Researcher: The binder covers a helical stretch and neighbouring strands on an EthD domain-containing protein from Monosporascus.

The target sequence is: MPATLVLAYPRGSNLDLTYYIDKHLPIALPALTRAGLVSWRVSKAAPGRDGQPASHEVFVFFEFEGVEQIARIAAPENAKANKDASEDLPNYSRLPPISWVVEETASAKLWTDVADCPRTGKEGRGRG

The starting binder, 63 residues long, is: NISSSRFIRFFLEIAAQFMENGHIDAAIQALKELLKQDLTKEERKEVEDMLKMAEEMLKKQKQ

Modelled complex:
């Protein structure tokens, strides 16, 4: 069952997204890839209620084939990469992330492009 | 020394998530992998304590 390691960086982290993507991920990804990482994405939170900052500012999603692959991140061959990635935290974030392991139990793909989204508008041709 | 502690704490939280979600075998796997690393006495005790808890949970699950 596909599993996601979710990291959420709380408000106040002041996360440096450019550094994270360009410098931190290259340090962290080798261990994740050896463990079976399928894909990743990084998302900025939208502003919270009334334009206030959200409770967490950046979310990172690491997709794996299952929880067994996530467990393999701790394998000894990954020790140096894991150490280097964990030590890099202060270079891009003032606060550590909160983490979750979640599993996909249901999903649907309704449309792949905004242009393919069903319309409800009555854009008829004017009389021509 | 100090930098390894950050990863160990991070991954202990992941192992706890495995236990909470009923993935007790995955938790045991993760904790055993951590024990293969160069741990301080305090880190080893934390990992060993959680491993004992996970093993007890597994035994109850199989009864």
């Amino acid at each position: 069952m596909p599993a996601t390691l979710v990291l959420a960086y709380p408000r106040g982290s002041n996360l440096d997204l450019t550094y994270y993507i360009d410098k931190h991920l290259p340090i962290a990804l080798p261990a994740l890839t050896r463990a079976g990482l399928v894909s990743w994405r990084v998302s900025k939170a939208a502003p919270g209620r009334d334009g206030q900052p959200a409770s967490h500012e950046v979310f990172v999603f690491f997709e794996f084939e299952g929880v067994e692959q996530i467990a393999r991140i701790a394998a000894p061959e990954n020790a140096k990469a894991n150490k280097d990635a964990s030590e890099d935290l202060p270079n891009y974030s003032r606060l550590p992330p909160i983490s979750w392991v979640v599993e996909e139990t249901a999903s649907a793909k309704l449309w792949t492009d905004v242009a393919d989204c069903p319309r409800t508008g009555k854009e008829g041709r004017g009389r021509g | 020394n100090i930098s390894s502690s950050r990863f160990i704490r991070f991954f202990l939280e992941i192992a706890a998530q495995f236990m909470e979600n009923g993935h007790i075998d995955a938790a045991i796997q993760a904790l055993k992998e951590l024990l293969k690393q160069d741990l301080t006495k305090e880190e080893r005790k934390e990992v060993e304590d959680m491993l004992k808890m996970a093993e007890e949970m597994l035994k109850k699950q199989k009864q």

Modeller: Every structure and outcome here is computed, and none is measured. The binder's first helix lies across the target's strands and helices, while its second helix and the following loop meet target residues V67 to P76.

Researcher: Where does a variant with Q to Y at binder position 37 stand against the starting design?

Modeller: Far behind in predicted binding. The loop glutamine hydrogen-bonds to the backbone of target A74, whereas tyrosine rests against A79 without that bond. Binder S3 also loses hold of target S86 and E87. The starting design remains the template, the best so far, on which replacements are made.

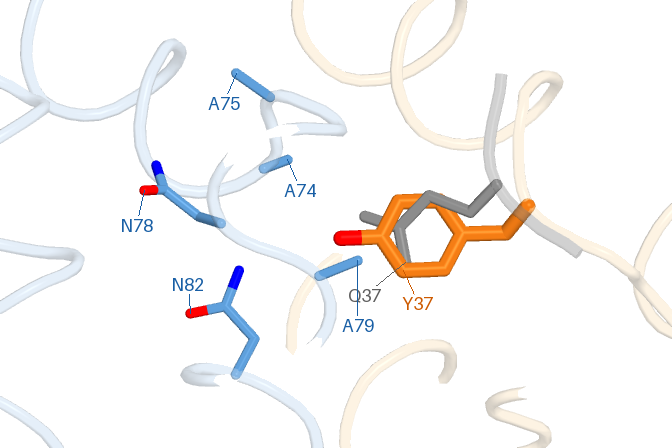
Q to Y at position 37 near target A74, A79 and N82, with the old side chain gray, the new one orange and target residues blue. These views use one predicted model apiece and draw its polar contacts as dashes; a bond that most other predictions lack is treated as absent in the text.

Researcher: Assume F to M at position 7 and A to L at position 30. Is binding predicted to drop?

Modeller: No, it is predicted to rise. In the first helix, methionine keeps target N82 but gives up A74. In the second, leucine reaches A74 as well as A71, plausibly filling space over these small alanines. Neither replacement can be credited alone, and both enter the template.

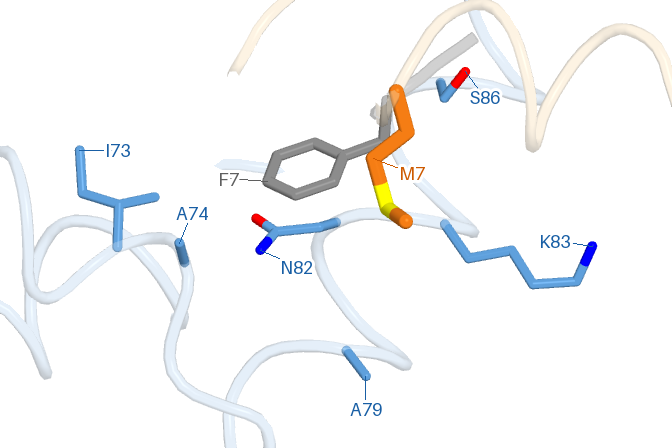
F to M at position 7 beside target A74, N82 and K83.

Researcher: With M to S at position 7 and Q to D at position 17, should we expect improvement?

Modeller: No, expect a decline. Serine gains a backbone hydrogen bond with target S86 but leaves N82. Glutamine bonds to the backbone of target S99 and V101, and the shorter aspartate keeps only the V101 bond. Either loss could matter.

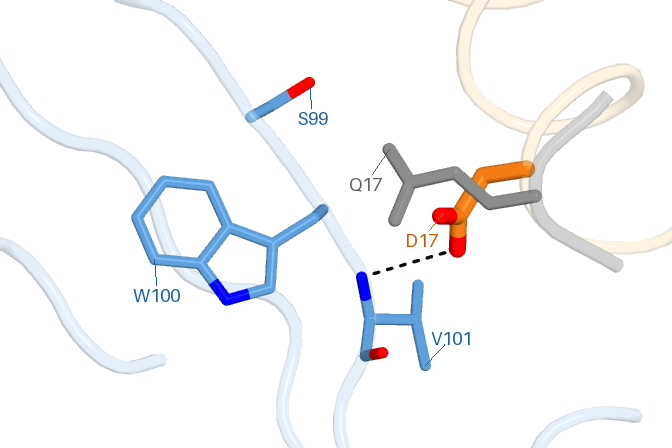
Q to D at position 17 beside target S99, W100 and V101.

Researcher: Is the variant with F to L at position 10 and L to M at position 34 the better binder?

Modeller: No, it is predicted to be far worse. Phenylalanine covers target strand residues L5, L7 and S99, while leucine only grazes the latter two. Methionine at 34 also loosens the contact with target A74, so both sites probably lose packing.

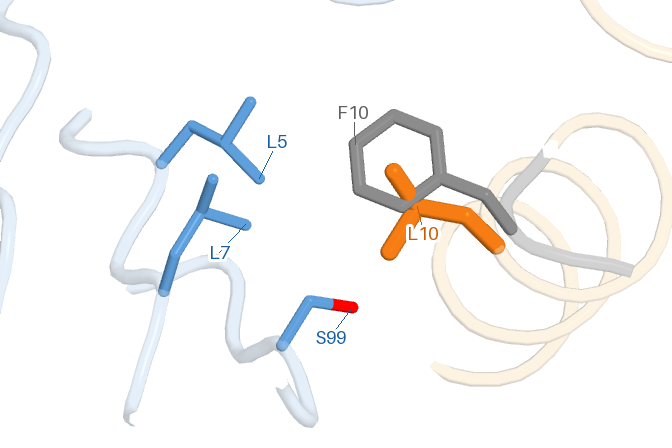
F to L at position 10 beside target L5, L7 and S99.

Researcher: Should I expect a boost from M back to F at position 7, with F to L at position 10?

Modeller: No, expect a large decline. Either residue at 7 touches target N82, but leucine at 10 again falls short of L5 and L7. That shared loss suggests the ring matters, though neither variant isolates it.

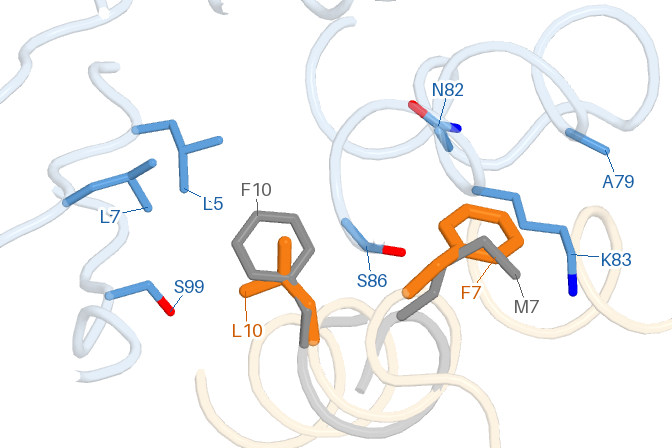
M to F at position 7 and F to L at position 10, with target L5, L7, N82 and S99.

Researcher: Where does Q to Y at position 29 stand against the template?

Modeller: Ahead, by prediction. This second-helix position keeps target A71 and adds R72, whose long side chain can lie well against an aromatic ring. That may explain the gain, and Y29 joins the template.

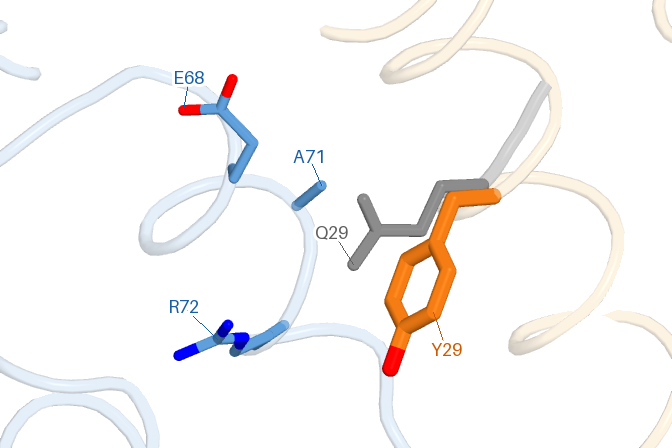
Q to Y at position 29 beside target E68, A71 and R72.

Researcher: Assume F to E at position 11. Is binding predicted to drop?

Modeller: Yes, sharply. The first-helix phenylalanine sits against target I73, A74 and N82, and with glutamate no reliable binding arrangement emerges. Burying a charge on this largely nonpolar patch is probably costly.

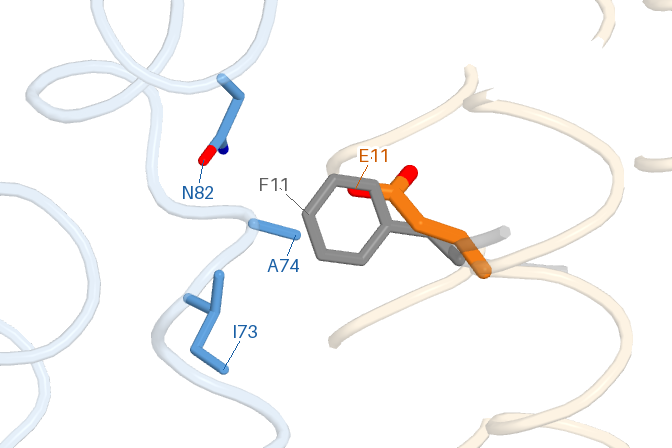
F to E at position 11 with target I73, A74 and N82.

Researcher: If we introduce F to Y at position 11, should the binder improve?

Modeller: No, expect a large decline. Tyrosine keeps the same neighbours and adds a hydrogen bond to target N82, but binder M7, E33 and Q37 lose contacts with target K83, P76 and A79, respectively. The site seems to have little tolerance for even an added hydroxyl.

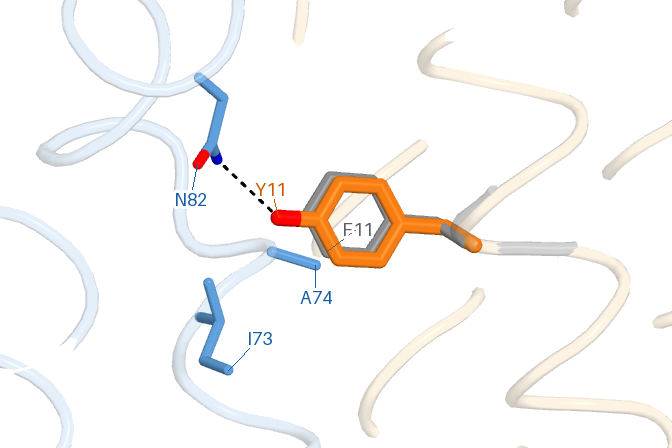
F to Y at position 11 beside target I73, A74 and N82.

Researcher: Is the variant with F to H at position 10 and E to L at position 13 the better binder?

Modeller: No, it is predicted worse. Histidine trades contact with target L5 and L7 for a hydrogen bond to S99, while either residue at 13 only brushes S99. A polar ring is probably a poor partner for those leucines.

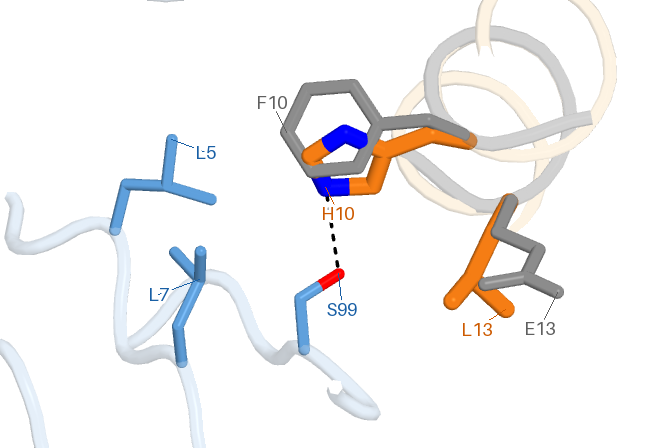
F to H at position 10 and E to L at position 13, near target L5, L7 and S99.

Researcher: Should I expect E to M at position 33 to boost binding?

Modeller: No, expect no real change. Both side chains lie along target A74, A75 and P76, so the charge appears unimportant. The template keeps E33.

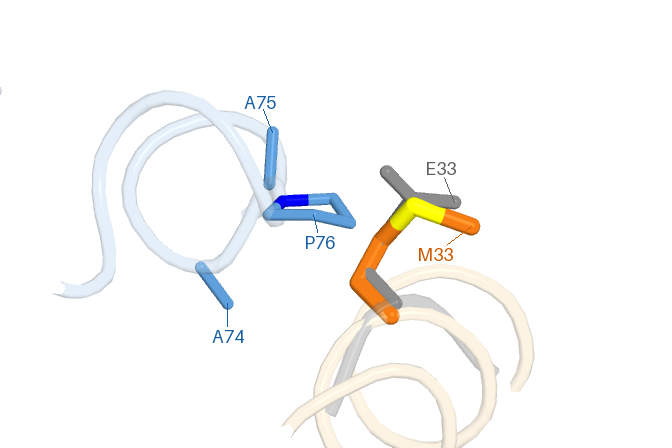
E to M at position 33 beside target A74, A75 and P76.

Researcher: Where does N to M at position 21, with Q to Y at position 37, stand?

Modeller: Ahead of the template in predicted binding. Asparagine hardly reaches target V101, whereas methionine lies against V101 and E103. Tyrosine leaves target P76, but now keeps the A74 backbone bond, contacts A74 and A79, and hydrogen-bonds to N82. Its earlier poor showing suggests that it depends on the surrounding residues, though the credit cannot be divided here. Both replacements are carried forward.

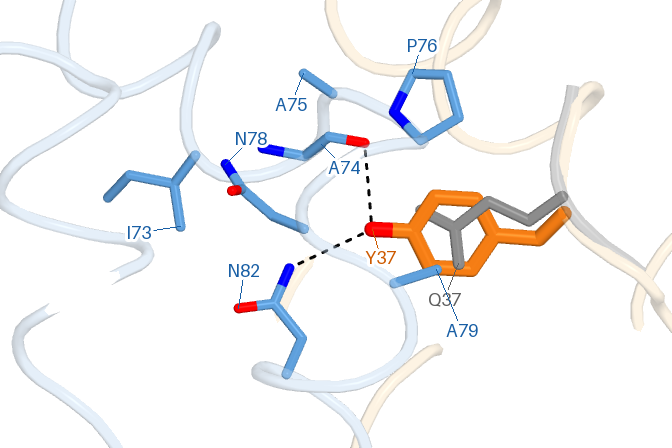
Q to Y at position 37 beside target A74, P76, A79 and N82.

Researcher: Assume N to S at position 1 and E to K at position 55. Is binding predicted to drop?

Modeller: No, it is predicted to stay level. Neither the chain's tip nor this third-helix position makes lasting contact with the target, before or after.

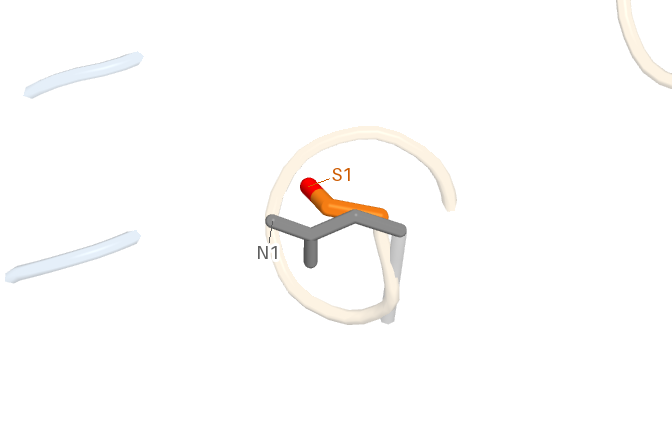
N to S at position 1, with no target residue close enough to draw.

Researcher: With I to K at position 2 and S to G at position 3, should we expect improvement?

Modeller: No, expect little change. Position 2 stays clear of the target. Glycine loses serine's contact with target E87 but retains the backbone hydrogen bond to S86, which needs no side chain.

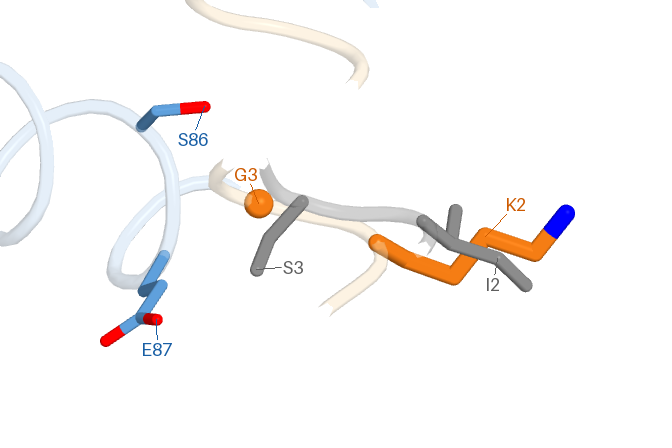
I to K at position 2 and S to G at position 3, near target S86 and E87.

Researcher: Is the variant with E to A at position 33 and K to P at position 41 the better binder?

Modeller: No, it is predicted comparable. Alanine keeps target A74 and gives up A75 and P76, which suggests those contacts add little. Position 41, in the third helix, stays off the interface.

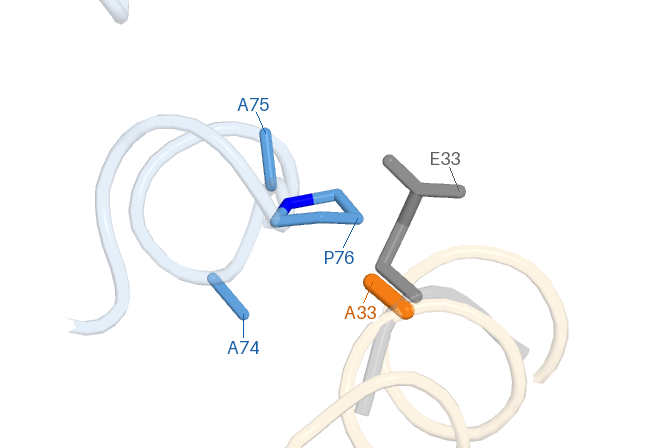
E to A at position 33 beside target A74, A75 and P76.

Researcher: Should I expect a boost from A to H at position 26 and L to I at position 30?

Modeller: No, expect a decline. Alanine skims target V67 and A71, while histidine meets E68. Isoleucine keeps leucine's contacts with A71 and A74, and binder F10 shifts from target L7 to L5. These contacts do not clearly explain the decline.

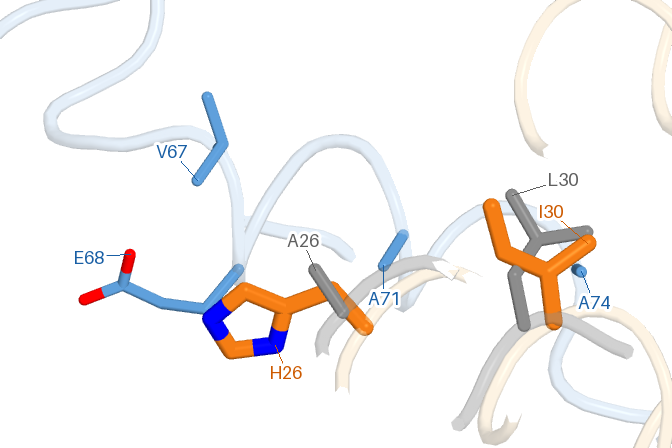
A to H at position 26 and L to I at position 30, with target V67, E68, A71 and A74.

Researcher: Where does S to G at position 3, with K to P at position 41, stand?

Modeller: Level with the template, by prediction. Glycine again drops target E87 and keeps the S86 bond, and neither residue at 41 engages the target. The template is unchanged.

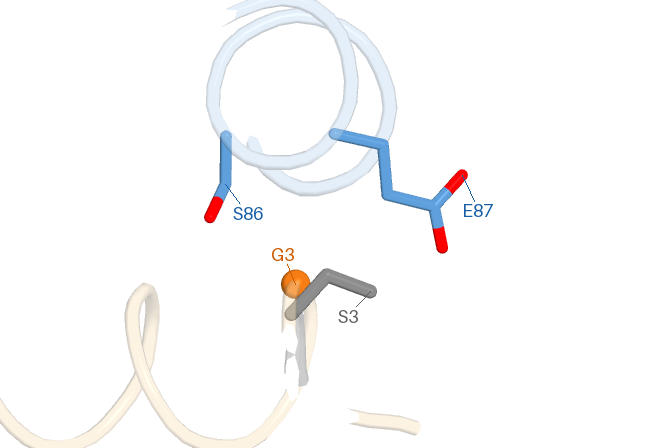
S to G at position 3 beside target S86 and E87.

Researcher: Which design is best overall, and what does this target want?

Modeller: The best carries M7, M21, Y29, L30 and Y37. It is predicted to bind far better than the starting design, with a confidently modelled interface.

Its sequence is: NISSSRMIRFFLEIAAQFMEMGHIDAAIYLLKELLKYDLTKEERKEVEDMLKMAEEMLKKQKQ

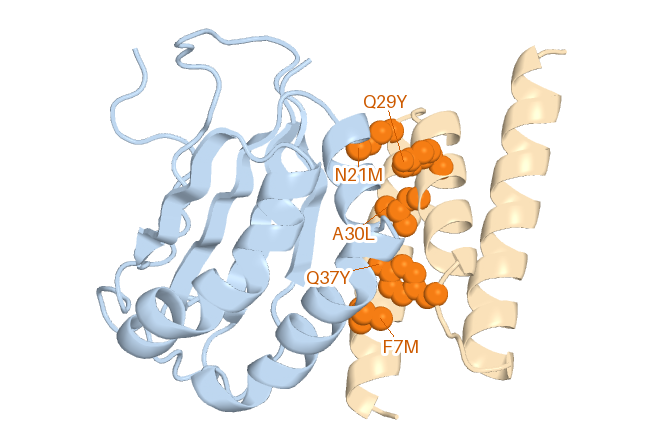
The final complex, with the target pale blue, the binder pale orange and side chains that differ from the start as orange spheres.

Modeller: The predictions favor a nonpolar core, with binder F10 over the target's strand leucines and F11 against I73 and A74. Binder I14 and F18 extend that core, though neither is varied here. Around it, they favor an aromatic ring at 29 beside target R72 and a glutamine at 17 long enough to bridge the strand backbone. M7 with L30, and M21 with Y37, are favored as pairs. Positions 3 and 33 appear tolerant, as do 1, 2, 41 and 55 away from the interface. The predictions argue against a charge or hydroxyl at 11, smaller or more polar residues at 10, and accepting a new hydrogen bond at the expense of core packing.